Substitutions in a minibinder against a DUF177 domain protein

The target was a DUF177 domain-containing protein from Elusimicrobiota, possibly a single domain of it. Its site spanned several strands, a helix and a loop, mixing acidic, polar and hydrophobic side chains.

Target sequence: MNYADYDVPEDLVFRTKDIIRMKGLKCSAKLAPKDFENILSEPNKITSVKVNLNFSISQKDILVQGRVYGATKLQCGRCLDIFDGSFDEEFIETYSIKSEIIDIMYEVIQTLALIESITFVCDENCKGLCDQCGKNKNKENCGCVRQNFSAFAVLKKDK

The starting design, a helical minibinder of 92 residues: NNIHRYVSIARAARDLIREGRKKRGRVLSPEEVEAIERGIGTVDDAIDSVRRDIAEEPTDPAEVVLHILEKDRRELVAALEDHERAAARAAQ

The two are predicted to dock like this:
Amino acid sequence: MNYADYDVPEDLVFRTKDIIRMKGLKCSAKLAPKDFENILSEPNKITSVKVNLNFSISQKDILVQGRVYGATKLQCGRCLDIFDGSFDEEFIETYSIKSEIIDIMYEVIQTLALIESITFVCDENCKGLCDQCGKNKNKENCGCVRQNFSAFAVLKKDK
Amino acid sequence: NNIHRYVSIARAARDLIREGRKKRGRVLSPEEVEAIERGIGTVDDAIDSVRRDIAEEPTDPAEVVLHILEKDRRELVAALEDHERAAARAAQ
Repeated sequence: MNYADYDVPEDLVFRTKDIIRMKGLKCSAKLAPKDFENILSEPNKITSVKVNLNFSISQKDILVQGRVYGATKLQCGRCLDIFDGSFDEEFIETYSIKSEIIDIMYEVIQTLALIESITFVCDENCKGLCDQCGKNKNKENCGCVRQNFSAFAVLKKDK
Repeated sequence: NNIHRYVSIARAARDLIREGRKKRGRVLSPEEVEAIERGIGTVDDAIDSVRRDIAEEPTDPAEVVLHILEKDRRELVAALEDHERAAARAAQ
């Protein structure tokens, strides 16, 4: 298999001459935790990152197609439980054959930024927390009488 | 060369897709909708151009770029569809 014949740099910084010598390259790698541990704000985290790369030579350029995929643990914005998530993103970029190096780690980090969201939810139909007791309504029926809000619990002082 | 131009278009489409994902489940502004619609038009023009290039001379880089542009188009359309669903919910 083409992937097994090349020692992928751990920092994902490739020498351009190696890509040219091989007339392109398809490879894969798994990132070390230190490379992605700070991308998401706590309590959200990325738990694994795998990368598939395809280097193609076109005239005086190298086209890189990358797939960045893996797993997350995310806090639901509605019920606050931690749930398992995943991501599968792609990037594309060109580099000159005259460049000494191709820094793929930079593109991977930029691509991982795509998994940032304003709010993560565990399910589109997540019931959230009970306004009275704070129990997760997806797991329990607490029997509390729902209080009708005009923004009492979630809005600032002037509301 | 055309590859640089196509990649630039794909990267711009990715930026629009990222902004749309931040707004998932929400009604987009008219300006945001217009930007996505323009992005689809630009991507469509690029797809047509790449297909012509492939018809003249198929190459692996051109095939890769076509795949990416087609995926970007689908994601931009999905952003508009998500907006329409959010707008329908807000009207109920």

All structures and binding effects here were computed, not observed in experiments. The binder's first helix lay along target Ile92, Glu93 and Thr94 and reached Leu114, while its third helix covered target Leu63, Gln65 and Glu90. Each step made substitutions in the incumbent, the best binder so far, and was judged against it.

Step 1 changed arginine 11 to glutamate and arginine 26 to glutamine. Arg11 had formed salt bridges with target Glu93 and Glu107 and a hydrogen bond to the Ile92 backbone, while Arg26 rested on target Ile118. Against the incumbent, predicted binding was worse. Gln26 found no steady partner, and Glu11 sat near target Glu93, probably turning attraction into repulsion.

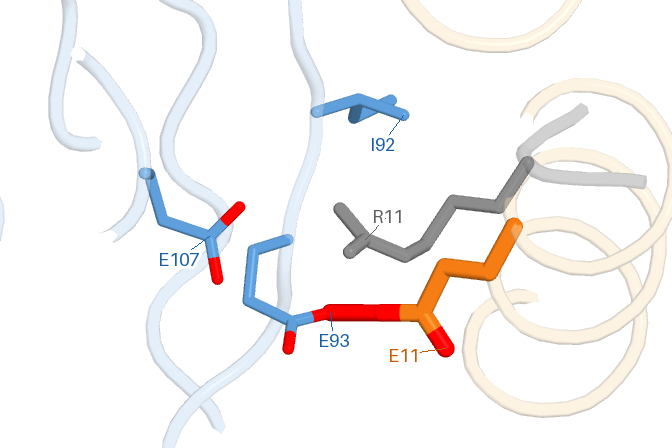
Arginine 11 to glutamate, with the old side chain gray, the new one orange, and target Ile92, Glu93 and Glu107 blue. In every panel, a dashed line is a polar contact in that particular model; some don't hold up in repeat predictions, and the text doesn't count them.

Step 2 changed alanine 12 to arginine and aspartate 15 to leucine, neither of which had steadily touched the target. For this binder, the pair was predicted to be roughly neutral, and the incumbent stayed. The new side chains also made no lasting contact, which may explain the indifference.

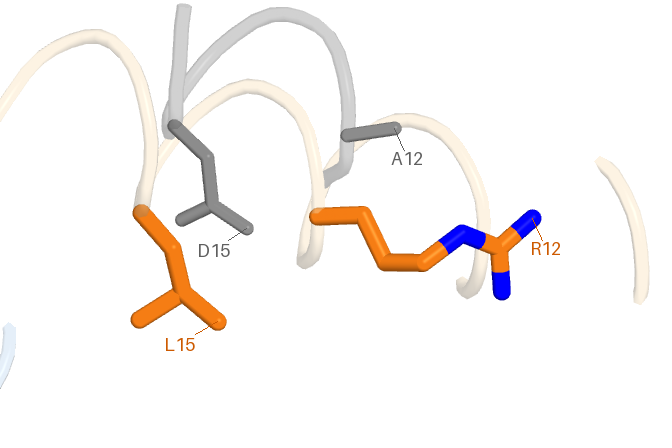
Alanine 12 to arginine and aspartate 15 to leucine, with no target residue near enough to draw.

Step 3 changed arginine 11 to phenylalanine and histidine 67 to arginine. Arg11 had bridged target Glu93 and Glu107, whereas His67 only grazed target Gln65 and Glu90. The predicted change in binding was a large decrease. No reliable complex emerged, leaving no contacts to interpret, although phenylalanine cannot replace arginine's salt bridges.

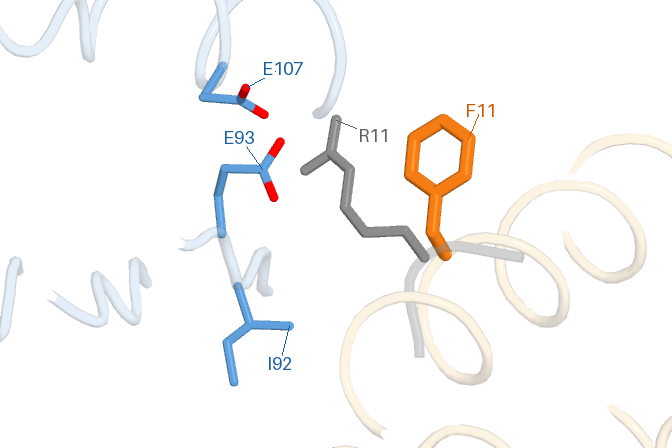
Arginine 11 to phenylalanine, beside target Ile92, Glu93 and Glu107.

Step 4 changed valine 7 to asparagine and isoleucine 68 to arginine. Val7 had packed against target Ile92, Glu93 and Thr94, and Ile68 against target Glu90 and Ile92. With both included, the binder was expected to fall far short of the incumbent. Its placement was again uncertain. Both substitutions put polar groups where hydrocarbon had covered target Ile92, a plausible cost.

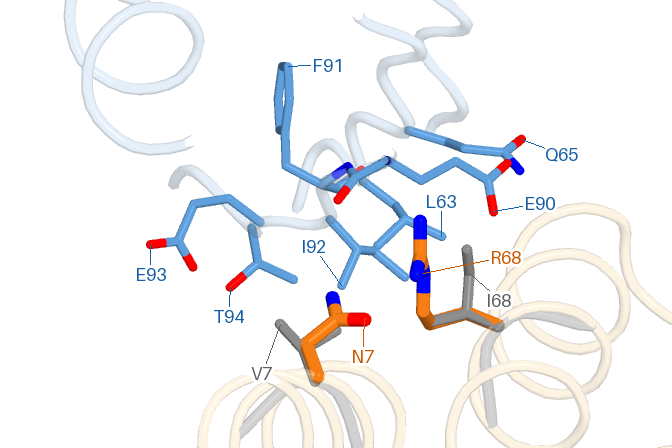
Valine 7 to asparagine and isoleucine 68 to arginine, laid onto the earlier pose near target Glu90, Ile92 and Thr94.

Step 5 changed aspartate 53 to glutamate and valine 64 to glutamine. Asp53 had no stable target contact, and Val64 lay against target Leu63 and Gln65. The variant was predicted to bind better and became the incumbent. Glu53 stayed off the interface. Gln64 kept valine's packing and added hydrogen bonds to target Ser56, Gln65 and the Asn54 backbone. Its amide, which can both donate and accept such bonds, was the likelier contributor, though it was not tested alone.

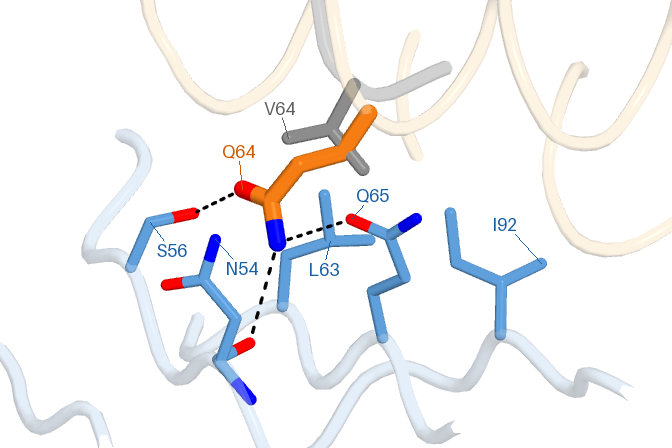
Valine 64 to glutamine, among target Asn54, Ser56, Leu63 and Gln65.

Step 6 changed alanine 10 to valine and arginine 11 to glutamate. Ala10 had skimmed target Ile92, and Arg11 still paired with target Glu93. Together they were predicted to hinder binding greatly. Val10 did pack on target Ile92, but Glu11 again faced a like charge, and binder Arg14 abandoned target Glu107 and Thr111 for Glu90. Repulsion probably outweighed the added packing.

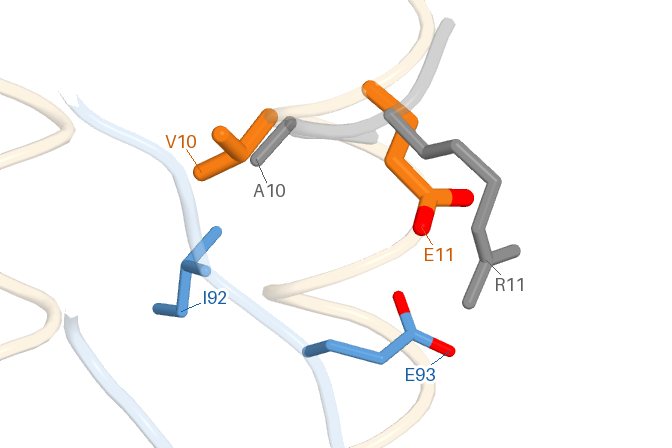
Alanine 10 to valine and arginine 11 to glutamate, near target Ile92 and Glu93.

Step 7 changed isoleucine 17 to aspartate and lysine 22 to phenylalanine. Ile17 had no consistent partner, and Lys22 brushed target Ile118. Computed binding decreased. Phe22 settled on target Ser117 and Ile118 and Asp17 remained free, but binder Arg14 lost target Glu107 and Thr111. With other contacts gained, the cause was unclear.

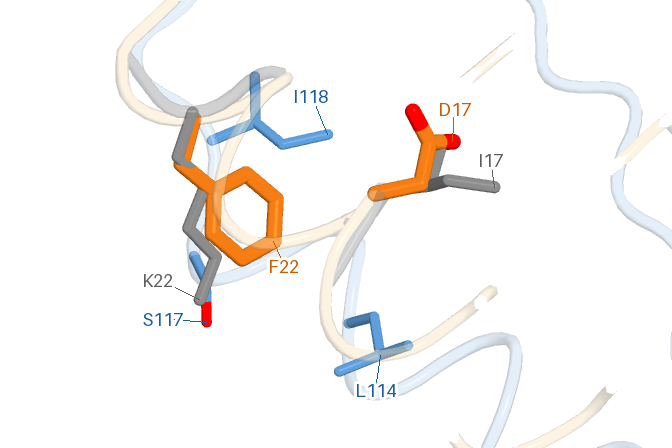
Isoleucine 17 to aspartate and lysine 22 to phenylalanine near target Leu114, Ser117 and Ile118, with the old binder laid onto the new pose.

Step 8 changed isoleucine 3 to histidine and glutamine 64 back to valine. Ile3 had leaned on target Leu63, and Gln64 bonded to target Asn54, Ser56 and Gln65. This binder was expected to trail the incumbent badly. His3 made no steady contact, Val64 kept only its packing on target Gln65, and binder Pro61 left target Ser56 and Ser58. Losing both hydrogen bonds and cover over target Leu63 probably loosened this end.

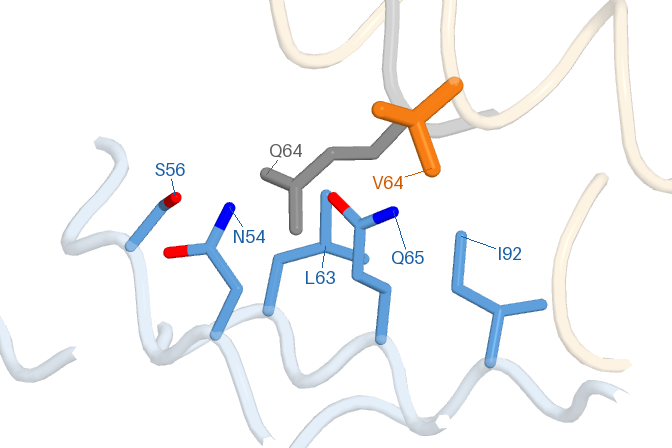
Glutamine 64 to valine, beside target Asn54, Ser56, Leu63 and Gln65.

Step 9 changed valine 65 to isoleucine and histidine 67 to arginine. Val65 had touched target Leu63 and Ile92, and His67 now hydrogen-bonded to target Glu90. Predicted binding was worse than the incumbent's. Ile65 retained only target Leu63, Arg67 found no stable partner, and binder Gln64 lost its bond to target Gln65. The larger isoleucine may have fitted poorly, though either substitution could have contributed.

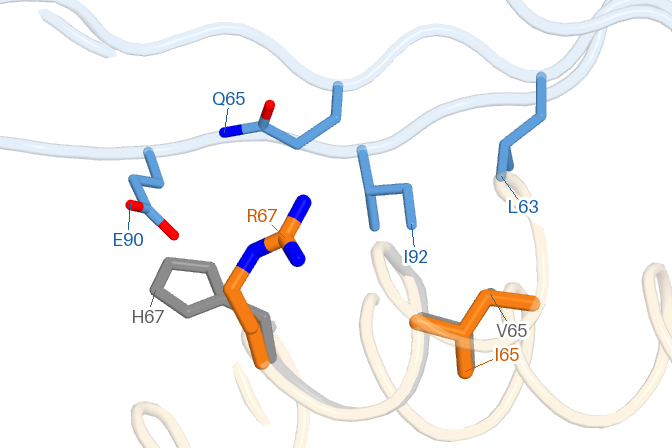
Valine 65 to isoleucine and histidine 67 to arginine, near target Leu63, Gln65, Glu90 and Ile92.

Step 10 changed glutamine 64 to methionine and isoleucine 68 to leucine. Gln64 had bonded to target Asn54, Ser56 and Gln65, and Ile68 packed against target Gln65, Glu90 and Ile92. The pair was predicted to weaken binding severely. Leu68 kept target Glu90 and Ile92, while Met64 merely rested on target Gln65. Methionine has similar reach to glutamine but no amide, suggesting that length was not enough.

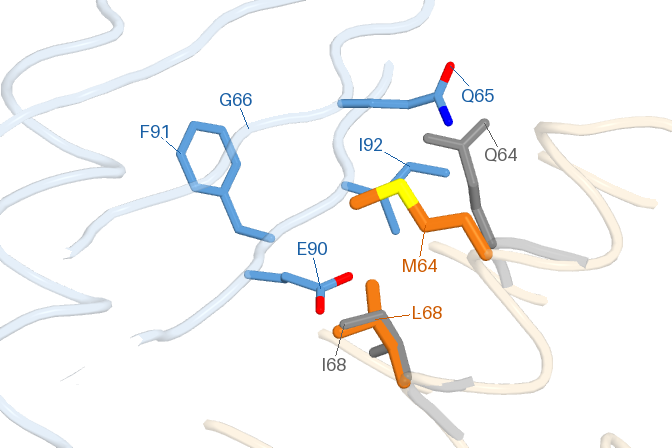
Glutamine 64 to methionine and isoleucine 68 to leucine near target Gln65, Glu90 and Ile92, with the old binder laid onto the new pose.

Step 11 changed isoleucine 3 to arginine and proline 61 to glutamate. Ile3 had contacted target Leu63, and Pro61 sat against target Ser56 and Ser58. Modelled binding dropped sharply. Arg3 hydrogen-bonded to target Ser58 and packed on Leu63 and Thr94, while Glu61 moved onto target Leu63. However, binder Gln64 lost its bonds to target Asn54 and Ser56, perhaps because proline had helped position the third helix.

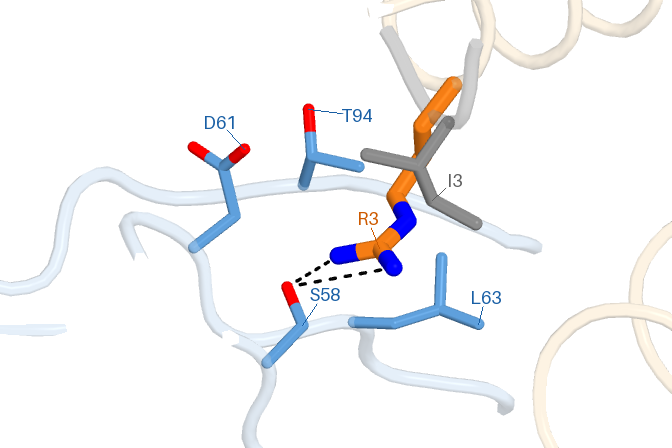
Isoleucine 3 to arginine, beside target Ser58, Asp61, Leu63 and Thr94.

Step 12 changed proline 61 to glutamate and valine 65 to isoleucine. Pro61 had met target Ser56 and Ser58, and Val65 target Leu63 and Ile92. Carrying both, the binder was expected to underperform the incumbent. Glu61 packed on target Ser56 and Leu63, Ile65 scarcely reached valine's partners, and binder Gln64 lost its bond to target Asn54. Compact side chains seemed to seat this helix better.

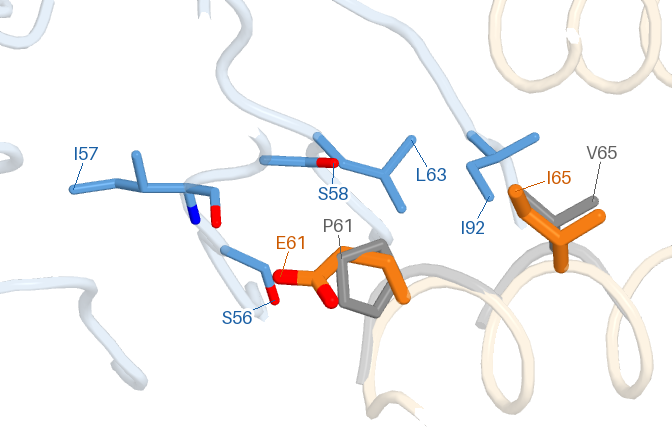
Proline 61 to glutamate and valine 65 to isoleucine, near target Ser56, Ser58, Leu63 and Ile92.

Step 13 changed valine 7 to glutamine and glutamine 64 to threonine. Val7 had lain on target Glu93 and Thr94, while Gln64 bonded to target Asn54, Ser56 and Gln65. The prediction was far worse than for the incumbent. The binder shifted, with Gln7 against target Ile92 and Glu93 and Thr64 hardly touching anything. Threonine, although polar, was probably too short to replace glutamine.

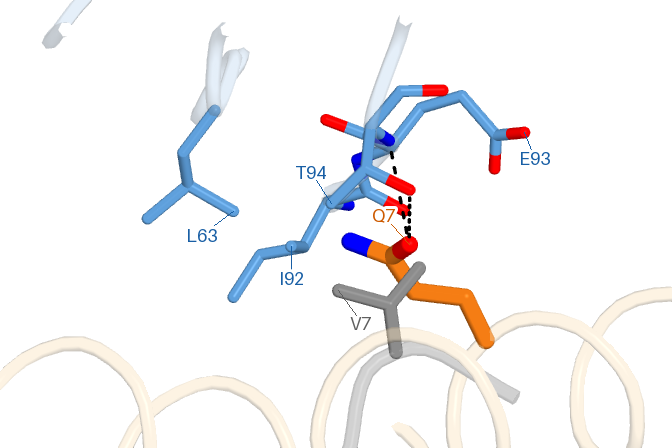
Valine 7 to glutamine, near target Leu63, Ile92, Glu93 and Thr94.

Step 14 changed asparagine 1 to serine and arginine 18 to methionine. Asn1 had hydrogen-bonded to target Asp61, and Arg18 packed against target Leu114. These substitutions were predicted to help binding and were carried forward. Ser1 only grazed target Ser58 and Gln59, Met18 kept the Leu114 contact, and binder Arg11 regained its bonds to target Ile92 and Glu107. An uncharged side chain may suit the leucine better, but the two effects were not separated.

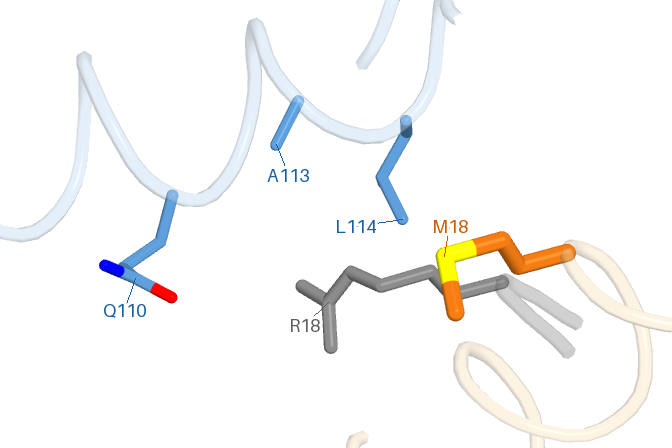
Arginine 18 to methionine, beside target Gln110, Ala113 and Leu114.

Step 15 changed arginine 11 to glutamate and lysine 71 to glutamate. Arg11 had paired with target Glu93 and Glu107, and Lys71 with target Glu90. Computed binding showed a large decrease. Glu11 again sat near target Glu93, and Glu71 made little contact with target Glu90. Reversing both charges against an acidic surface was the likely cause.

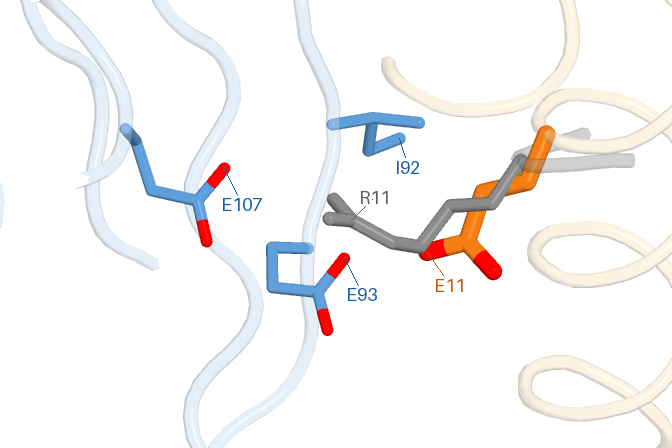
Arginine 11 to glutamate, facing target Ile92, Glu93 and Glu107.

Step 16 changed isoleucine 3 to leucine and glutamine 64 to phenylalanine. Ile3 now only brushed target Ser58 and Thr94, while Gln64 still bonded to target Asn54, Ser56 and Gln65. With this pair, the binder was expected to lag far behind the incumbent. Leu3 packed on target Leu63 and Thr94, and Phe64 on target Gln65 and Ile92. Hydrophobic contact apparently could not repay the lost hydrogen bonds.

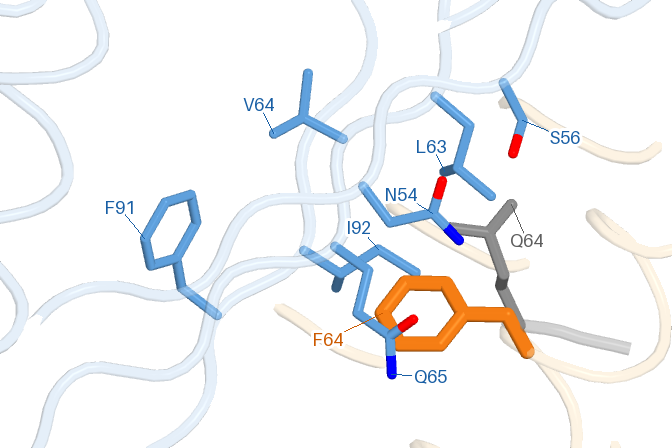
Glutamine 64 to phenylalanine, among target Asn54, Ser56, Gln65 and Ile92.

Step 17 changed histidine 67 to arginine and aspartate 72 to alanine. His67 had hydrogen-bonded to target Glu90, and Asp72 had no steady contact. Predicted binding was better, making this the incumbent. Arg67 formed a salt bridge with target Glu90, binder Gln64 gained bonds to target Glu90 and the Gly66 backbone, and Ala72 stayed clear. Both substitutions made the binder more positive, plausibly suiting this acidic site. Arg67 had also appeared in two poorer variants, so any benefit seemed to depend on context.

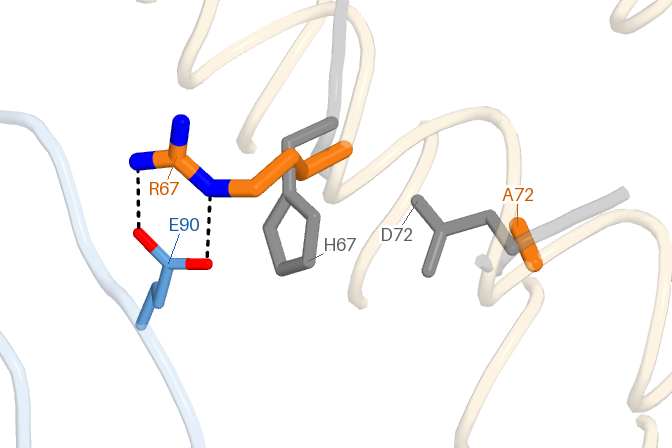
Histidine 67 to arginine and aspartate 72 to alanine near target Glu90, with the old binder laid onto the new pose.

That design was the best overall, carrying Ser1, Met18, Glu53, Gln64, Arg67 and Ala72. It had a confidently modelled interface and was predicted to bind far better than the start.

Final sequence: SNIHRYVSIARAARDLIMEGRKKRGRVLSPEEVEAIERGIGTVDDAIDSVRREIAEEPTDPAEQVLRILEKARRELVAALEDHERAAARAAQ

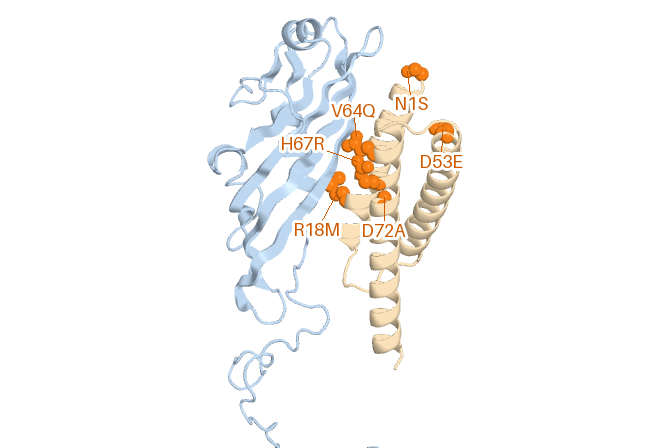
The whole final complex, with the target pale blue, the binder pale orange and side chains that differ from the start as orange spheres.

The predictions favored a binder that met the target's glutamates with positive charge: Arg11 at Glu93, Arg67 at Glu90, and Arg21 and Lys71 at Glu89. They also favored glutamine at binder position 64, long and polar enough to bond with target Gln65, Glu90 and nearby backbone. Nonpolar binder residues supplied the packing, with Ile3 and Pro61 on target Leu63, Val7 and Val65 on target Ile92, and Ile68 against target Glu90. Binder Arg14 held the target helix at Thr111 and Leu114.

Because substitutions came in pairs, the firmest warnings were those that recurred. The predictions disfavored replacing binder Arg11, especially with an acid, and putting a short or hydrophobic side chain at position 64. More tentatively, they argued against polar residues at binder position 7, glutamate at 61 and isoleucine at 65.